Engineer: The target is small ribosomal subunit protein bS20, from Bacteria candidate phyla.

Target sequence: MPITSSAKKRIRRDSRRRILNARVRTALKQVLKTAQRNPSADKLKAAQKALDKAARSRLIHPNRAARLKSQLAKKGKLAPKGA

Starting nanobody, numbered sequentially: EVQLVESGGGLVQAGGSLRLSCAASGFTSDFFLRTWYRQAPGKEREWVAAIINDELTTYADSVKGRFTISRDNSKNTVYLQMNSLKPEDTAVYYCNVVIRGPGRPPEEYWGQGTQVTVSS

Modelled complex:
Amino acid sequence: MPITSSAKKRIRRDSRRRILNARVRTALKQVLKTAQRNPSADKLKAAQKALDKAARSRLIHPNRAARLKSQLAKKGKLAPKGA
Amino acid sequence: EVQLVESGGGLVQAGGSLRLSCAASGFTSDFFLRTWYRQAPGKEREWVAAIINDELTTYADSVKGRFTISRDNSKNTVYLQMNSLKPEDTAVYYCNVVIRGPGRPPEEYWGQGTQVTVSS
């Protein structure tokens, strides 16, 4: 099936979107890892806020955001700040 | 249209400091992710530092403790303060931003890069 001009534009857009989403995913994972290692109430709140914003912007799937927030909440409670 | 302009690069002696700037023009949306990358001659582009949702920062191990990412949203600018520079930091430094707005698809932009050269 020949690829139309509109289909070529869509394919390039989708490829750029995938690269952008992977970039955001990688950055979020690095920040979450840092927040889990040295948790503070402010960092954990900021990380949850960032995950929510990423999901609302379709930068990550809502199911992924929910999983990452759950992981953050579990690990954040294992090492309470200021204890 | 968002355009990114990096500045602040140059030649500096080892142990010196530089501050890179990445100014965005054509602003209409919140910055979600702003990242500095660098690419040395003959090497792949590598991630250096990022600021997420203007609050959370993270750094590559090779620059942690020496580099600091920050921002001034009144100027739509993200900075990279580079202290204790080493010859290994010599590279073209690139700014990358991800912009988002409610109900709009997210967009990614790159600057043209600024050269940092650290002499021994």

Analyst: All structures and binding outcomes here are predicted, not measured.

Engineer: What happens if the binder changes isoleucine 52 to methionine, glutamate 55 to isoleucine, leucine 56 to isoleucine and asparagine 96 to leucine?

Analyst: Ile52 touches target Ala27, Leu28 and Val31, and Leu56 covers target Val31, Ala46 and Ala47. Glu55 pairs with target Lys49, while Asn96 grazes target Arg23. This variant is predicted to bind much more weakly, with no reliable placement to explain why.

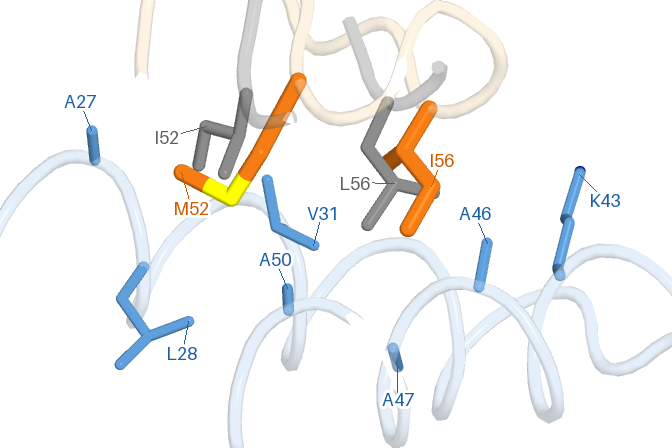
Isoleucine 52 to methionine and leucine 56 to isoleucine near target Val31, with old side chains gray, new ones orange and target residues blue. Only one of the repeated predictions is pictured each time, with dashes for its possible hydrogen bonds; the text counts only contacts that most of the models share.

Engineer: And phenylalanine 32 to leucine, leucines 33 and 56 to phenylalanine, and glutamate 108 to aspartate?

Analyst: Binder Phe32 and Leu33 share target Val24, and Glu108 forms a salt bridge with target Arg23. The variant comes out far behind in the prediction. Its placement is uncertain, so the cause is too.

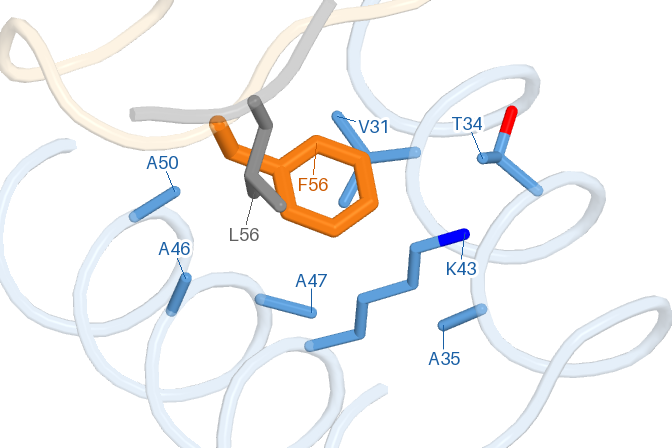
Leucine 56 to phenylalanine near target Val31 and Ala46.

Engineer: What about proline 102 to threonine?

Analyst: This CDR3 proline has no lasting target contact. The change is predicted to boost binding, and the variant becomes the template. Thr102 makes no lasting contact either, but binder Pro106 gains target Arg17, suggesting an effect on loop shape.

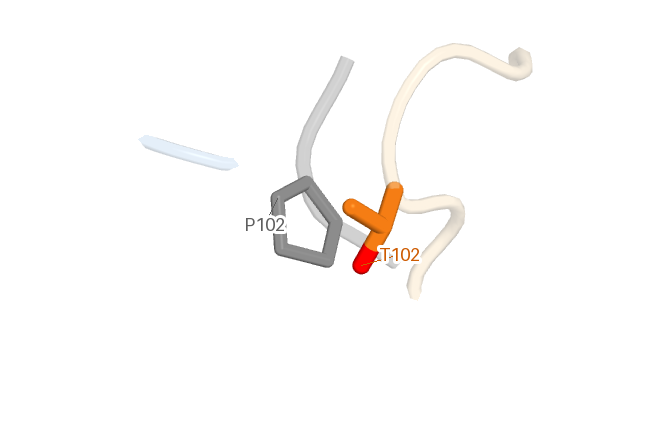
Proline 102 to threonine, with no target residue nearby.

Engineer: How about phenylalanine 32 to leucine, isoleucine 52 to leucine, asparagine 53 to aspartate and leucine 56 to phenylalanine?

Analyst: Phe32 spans target Val24, Ala50, Lys53, Ala54 and Leu59, Asn53 hydrogen-bonds to target Lys53, and Ile52 and Leu56 share target Val31. This is a poorer predicted binder. Leu32 keeps only target Val24, Leu52 only target Leu28, and the hydrogen bond disappears, so thinner packing may contribute.

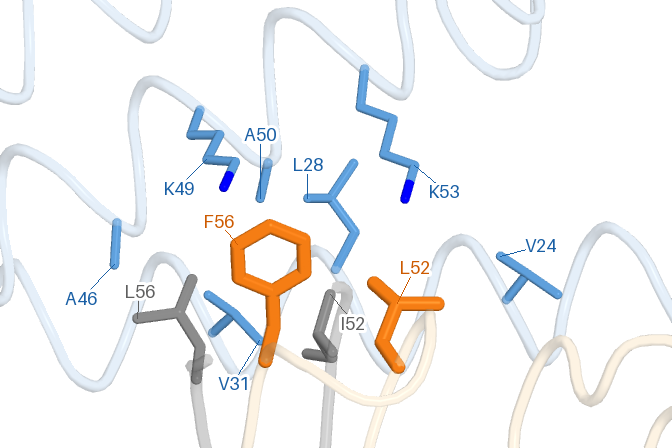
Leucine 56 to phenylalanine and isoleucine 52 to leucine near target Leu28 and Val31.

Engineer: And aspartate 54 to glycine, threonine 58 to asparagine, arginine 100 to leucine and proline 105 to glycine?

Analyst: Binder Asp54 and Pro105 make little or no contact. Thr58 hydrogen-bonds to target Thr34, and Arg100 lies against target Lys53 and Ser57. The variant is predicted to bind more tightly and becomes the template. Leu100 retains target Ser57, binder Asp30 pairs with target Lys53, and binder Gly103 bonds backbone to backbone with target Arg56. Less repulsion between positive charges and a freer loop may both help, though no change is isolated.

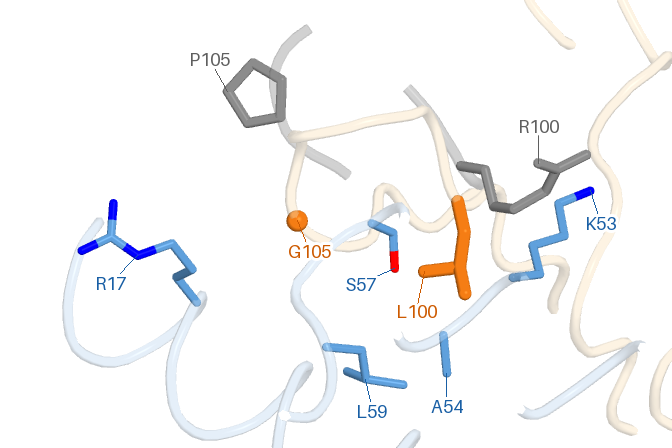
Arginine 100 to leucine and proline 105 to glycine near target Lys53 and Ser57.

Engineer: What does proline 106 to glycine do?

Analyst: Pro106 rests on target Leu20, Asn21 and Val24. Predicted binding is about the same, so the template stays. New backbone hydrogen bonds to target Asn21 and Ser57 may offset the lost packing.

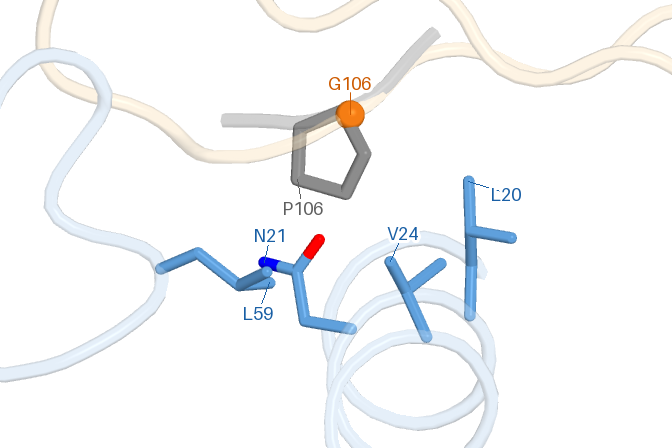
Proline 106 to glycine near target Leu20 and Asn21.

Engineer: And aspartate 30 to tyrosine, leucine 33 to tryptophan, isoleucine 52 to valine and leucine 56 to valine?

Analyst: Asp30 pairs with target Lys53, while the others cover nonpolar target residues including Ala27 and Val31. Together the changes are predicted to diminish binding. Trp33 reaches further, but the salt bridge goes, Val52 keeps only target Val31, and Val56 loses steady contact. The valines may be too short.

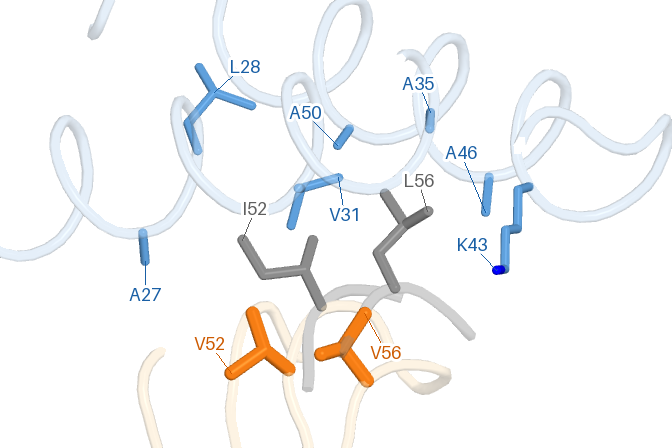
Leucine 56 and isoleucine 52 to valine near target Leu28 and Val31.

Engineer: What about glutamate 107 to lysine?

Analyst: Glu107 only brushes target Leu20. The prediction is essentially level, and the template stays. Lysine is equally peripheral, which probably makes the charge reversal unimportant.

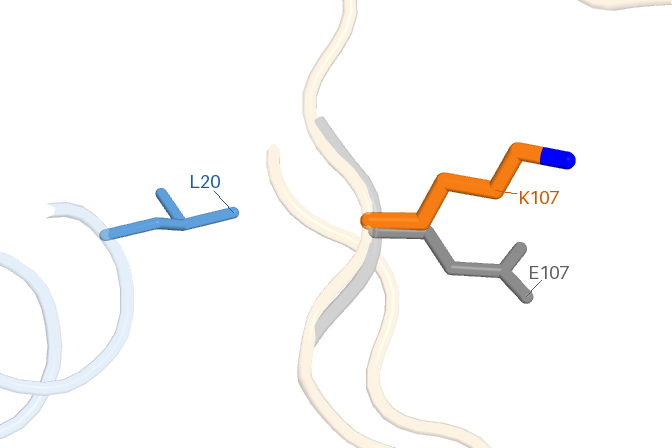
Glutamate 107 to lysine near target Leu20.

Engineer: And leucine 33 to tyrosine, isoleucine 52 to leucine, asparagine 58 to histidine and glycine 105 to arginine?

Analyst: Leu33 and Ile52 share target Ala27, while binder Asn58 and Gly105 only skim the surface. This is a much poorer predicted binder. Arg105 approaches target Arg17, and binder Tyr33 and Pro106 lose target Val24. Repulsion and lost packing are both plausible causes.

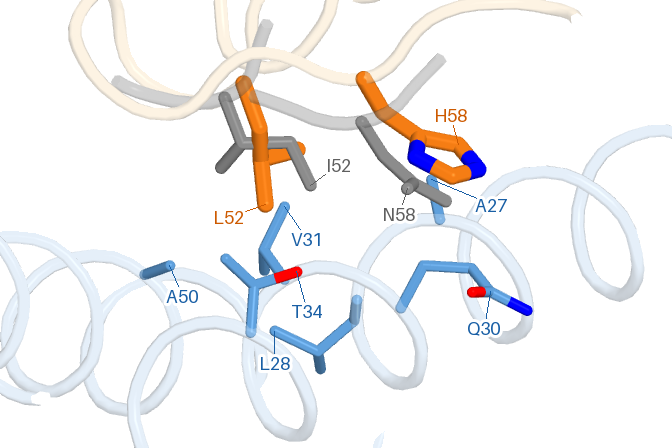
Isoleucine 52 to leucine and asparagine 58 to histidine near target Gln30 and Val31.

Engineer: How does asparagine 53 to valine fare?

Analyst: Asn53 now touches target Ala50. Predicted binding hardly moves, leaving the template as it is. Valine adds target Ala46, apparently too little to matter alone.

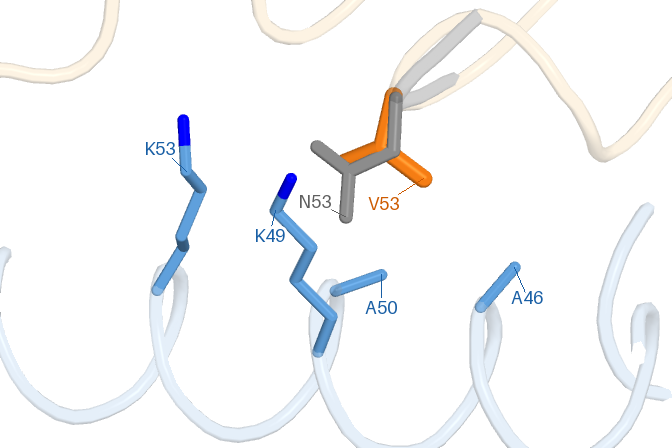
Asparagine 53 to valine near target Ala46 and Ala50.

Engineer: And glycine 101 to arginine?

Analyst: Gly101 grazes target Ser57. The variant comes out about even in the prediction and is not kept. Arginine likewise finds no firm partner.

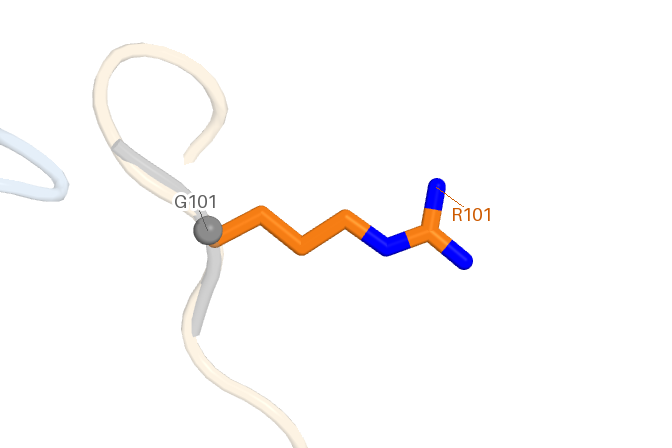
Glycine 101 to arginine, with no target residue close enough to draw.

Engineer: What about phenylalanine 32 to tyrosine, glutamate 55 to valine, asparagine 58 to serine and leucine 100 to isoleucine?

Analyst: Phe32 meets target Val24, Ala50 and Lys53, Glu55 target Ala46, and Leu100 target Ser57, while Asn58 grazes the surface. The variant is predicted to bind more weakly. Tyr32 loses steady contact, and binder Ile52 leaves target Ala27 and Val31. The added hydroxyl may suit that nonpolar patch poorly.

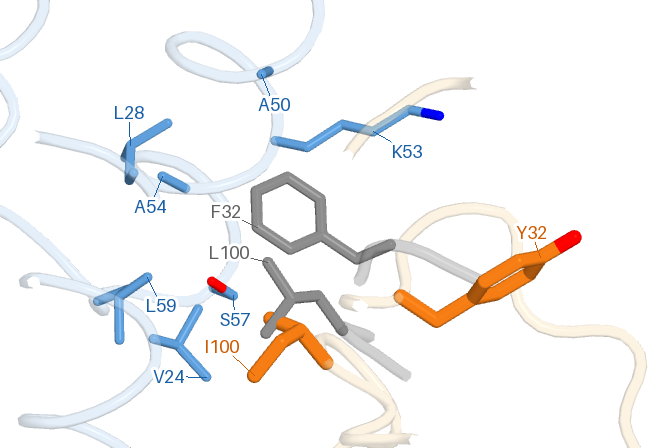
Leucine 100 to isoleucine and phenylalanine 32 to tyrosine near target Val24 and Lys53.

Engineer: And asparagine 53 to valine, glutamate 55 to valine, glycine 101 to arginine and proline 106 to glycine?

Analyst: Glu55 touches target Ala46 near the like-charged Asp42, and the others sit as before. This variant comes out ahead in the prediction and becomes the template. Both valines meet target Ala46, and the backbone of binder residues 104 to 106 bonds to target Ser57 and Asn21. The changes at 53, 101 and 106 are neutral alone, so relief of repulsion at 55, or the combination, may be responsible.

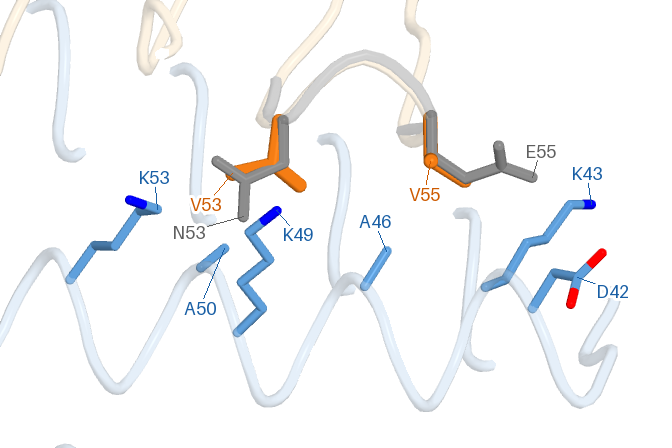
Asparagine 53 and glutamate 55 to valine near target Asp42, Ala46 and Ala50.

Engineer: How about valine 55 to glutamate, valine 98 to isoleucine, leucine 100 to arginine and glycine 106 to proline?

Analyst: In order, these touch target Ala46, Val24, Lys53 with Ser57, and Asn21. The changes are predicted to diminish binding sharply. Arg100 gains hydrogen bonds, but Glu55 hardly reaches target Ala46, and binder Gly103 loses its bond to target Arg56. The new contacts may come at the expense of the loops' fit.

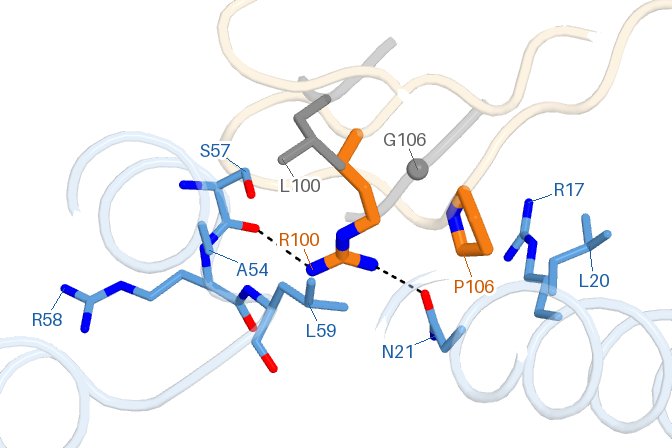
Leucine 100 to arginine and glycine 106 to proline near target Asn21 and Ser57.

Engineer: And asparagine 58 to leucine?

Analyst: Asn58 lightly brushes target Gln30, Val31 and Thr34. The result is a poorer predicted binder. Leucine settles against target Gln30, but binder Leu33 loses target Val24 and Ile52 loses target Leu28, suggesting that an edge contact disturbs the center.

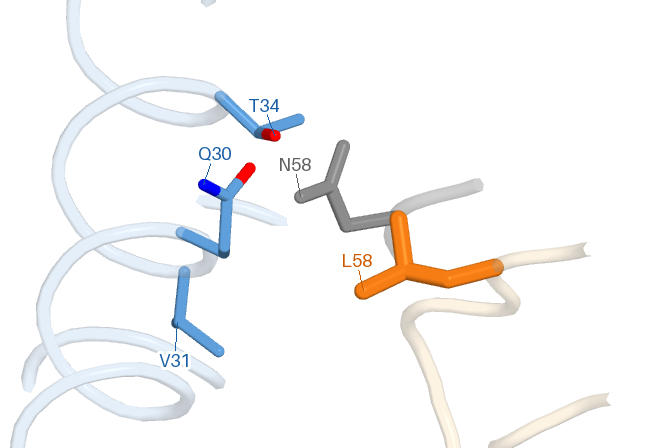
Asparagine 58 to leucine near target Gln30, Val31 and Thr34.

Engineer: What about asparagine 58 to aspartate?

Analyst: Starting from the same light contacts, this variant comes out behind in the prediction. Aspartate hydrogen-bonds to target Gln30, yet the same central contacts go, pointing to a similar trade.

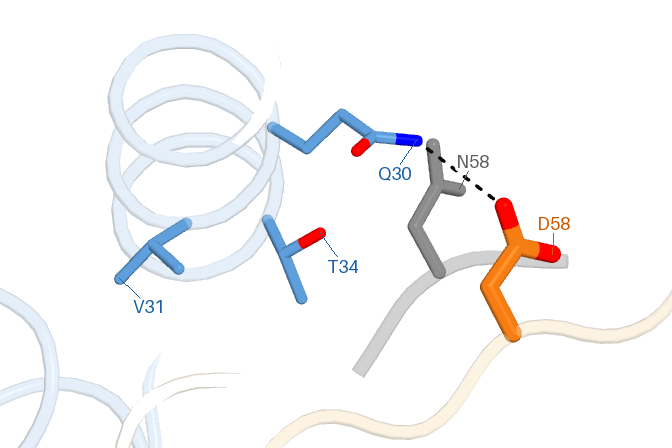
Asparagine 58 to aspartate near target Gln30, Val31 and Thr34.

Engineer: And aspartate 30 to glutamate, isoleucine 52 to valine, leucine 56 to valine and glycine 105 to serine?

Analyst: Asp30 now pairs with target Lys49, Ile52 and Leu56 flank target Val31, and Gly105 bonds to target Ser57. The variant is predicted to bind more weakly. Glu30 keeps the salt bridge, but the valines miss target Leu28, Ala46 and Ala47, and Ser105 lacks the backbone bond. Either loss could matter.

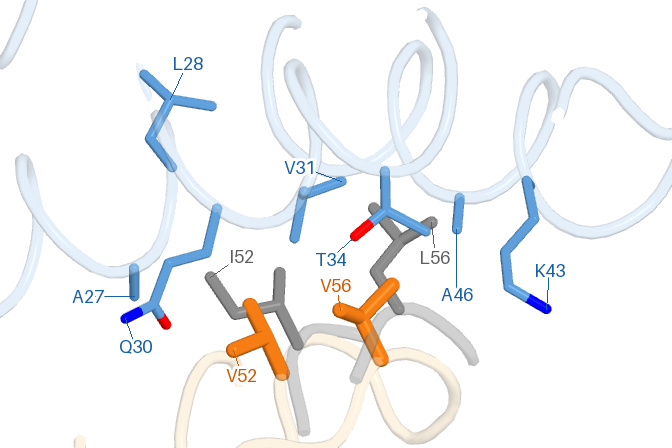
Leucine 56 and isoleucine 52 to valine near target Val31 and Thr34.

Engineer: What does glycine 106 to phenylalanine do?

Analyst: Gly106 bonds through its backbone to target Asn21. The variant comes out far behind in the prediction. Phenylalanine contacts target Arg17, Leu20 and Asn21, but binder Arg104 loses its backbone bond to target Ser57. The bulky ring may displace the loop.

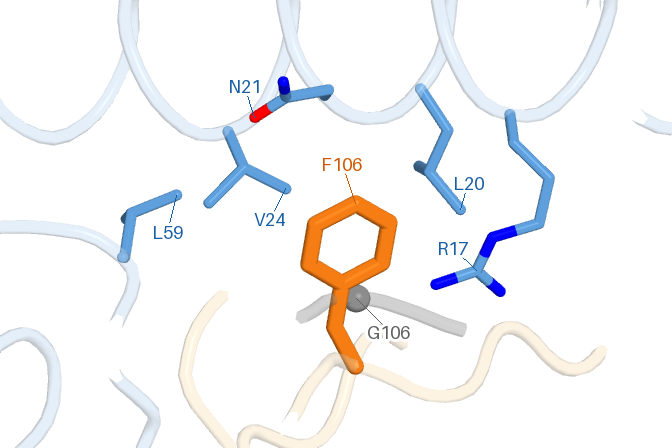
Glycine 106 to phenylalanine near target Arg17, Leu20 and Asn21.

Engineer: And phenylalanine 32 to glutamate, isoleucine 52 to threonine, leucine 56 to glycine and glycine 106 to alanine?

Analyst: The first three cover the target's nonpolar face around Val24, Val31 and Ala50, while Gly106 bonds to target Asn21. These changes are predicted to diminish binding. Glu32 and Gly56 largely disengage and the binder shifts, probably for lack of hydrophobic anchors.

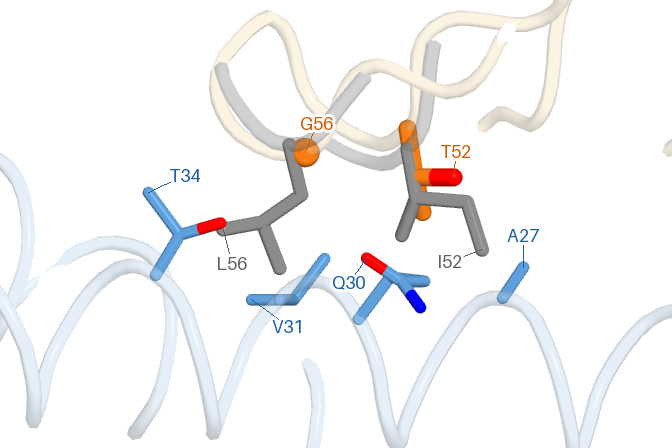
Leucine 56 to glycine and isoleucine 52 to threonine near target Ala27 and Val31, with the old binder laid onto the new pose.

Engineer: Which design is best overall?

Analyst: The template carrying Val53, Gly54, Val55, Asn58, Leu100, Arg101, Thr102, Gly105 and Gly106 is predicted to bind much more tightly than the start, with a confidently modelled interface.

Its sequence: EVQLVESGGGLVQAGGSLRLSCAASGFTSDFFLRTWYRQAPGKEREWVAAIIVGVLTNYADSVKGRFTISRDNSKNTVYLQMNSLKPEDTAVYYCNVVILRTGRGGEEYWGQGTQVTVSS

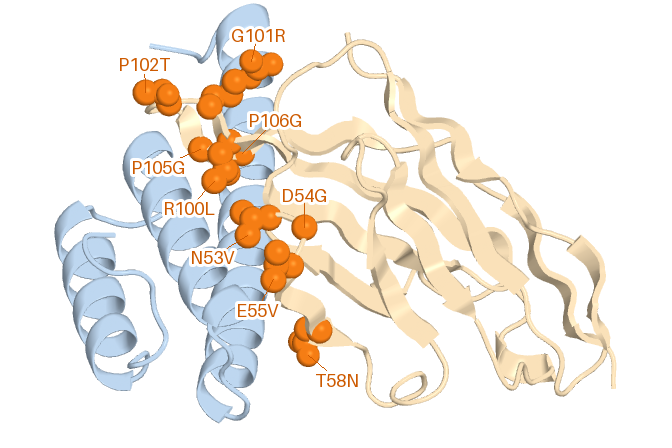
The final complex, target pale blue and binder pale orange, with side chains that differ from the start as orange spheres.

Engineer: What does this target want from a binder?

Analyst: The predictions favor hydrophobic cover over the target's helical Val24, Ala27, Leu28, Val31, Ala46 and Ala50. Binder Phe32, Leu33, Ile52 and Leu56 supply it, supported by valines at 53, 55 and 98, though the evidence comes mostly from grouped changes. At the rim, the binder's acidic Asp30 and Glu108 pair with target Lys49 and Arg23. In CDR3, the predictions favor leucine at 100 and a glycine-rich loop whose backbone bonds to target Asn21, Arg56 and Ser57.

They disfavor phenylalanine at binder position 106 and leucine or aspartate at 58. Less certainly, they also disfavor shorter side chains at 52 and 56, polar ones at 32, and like charges beside target Arg17, Asp42 or Lys53.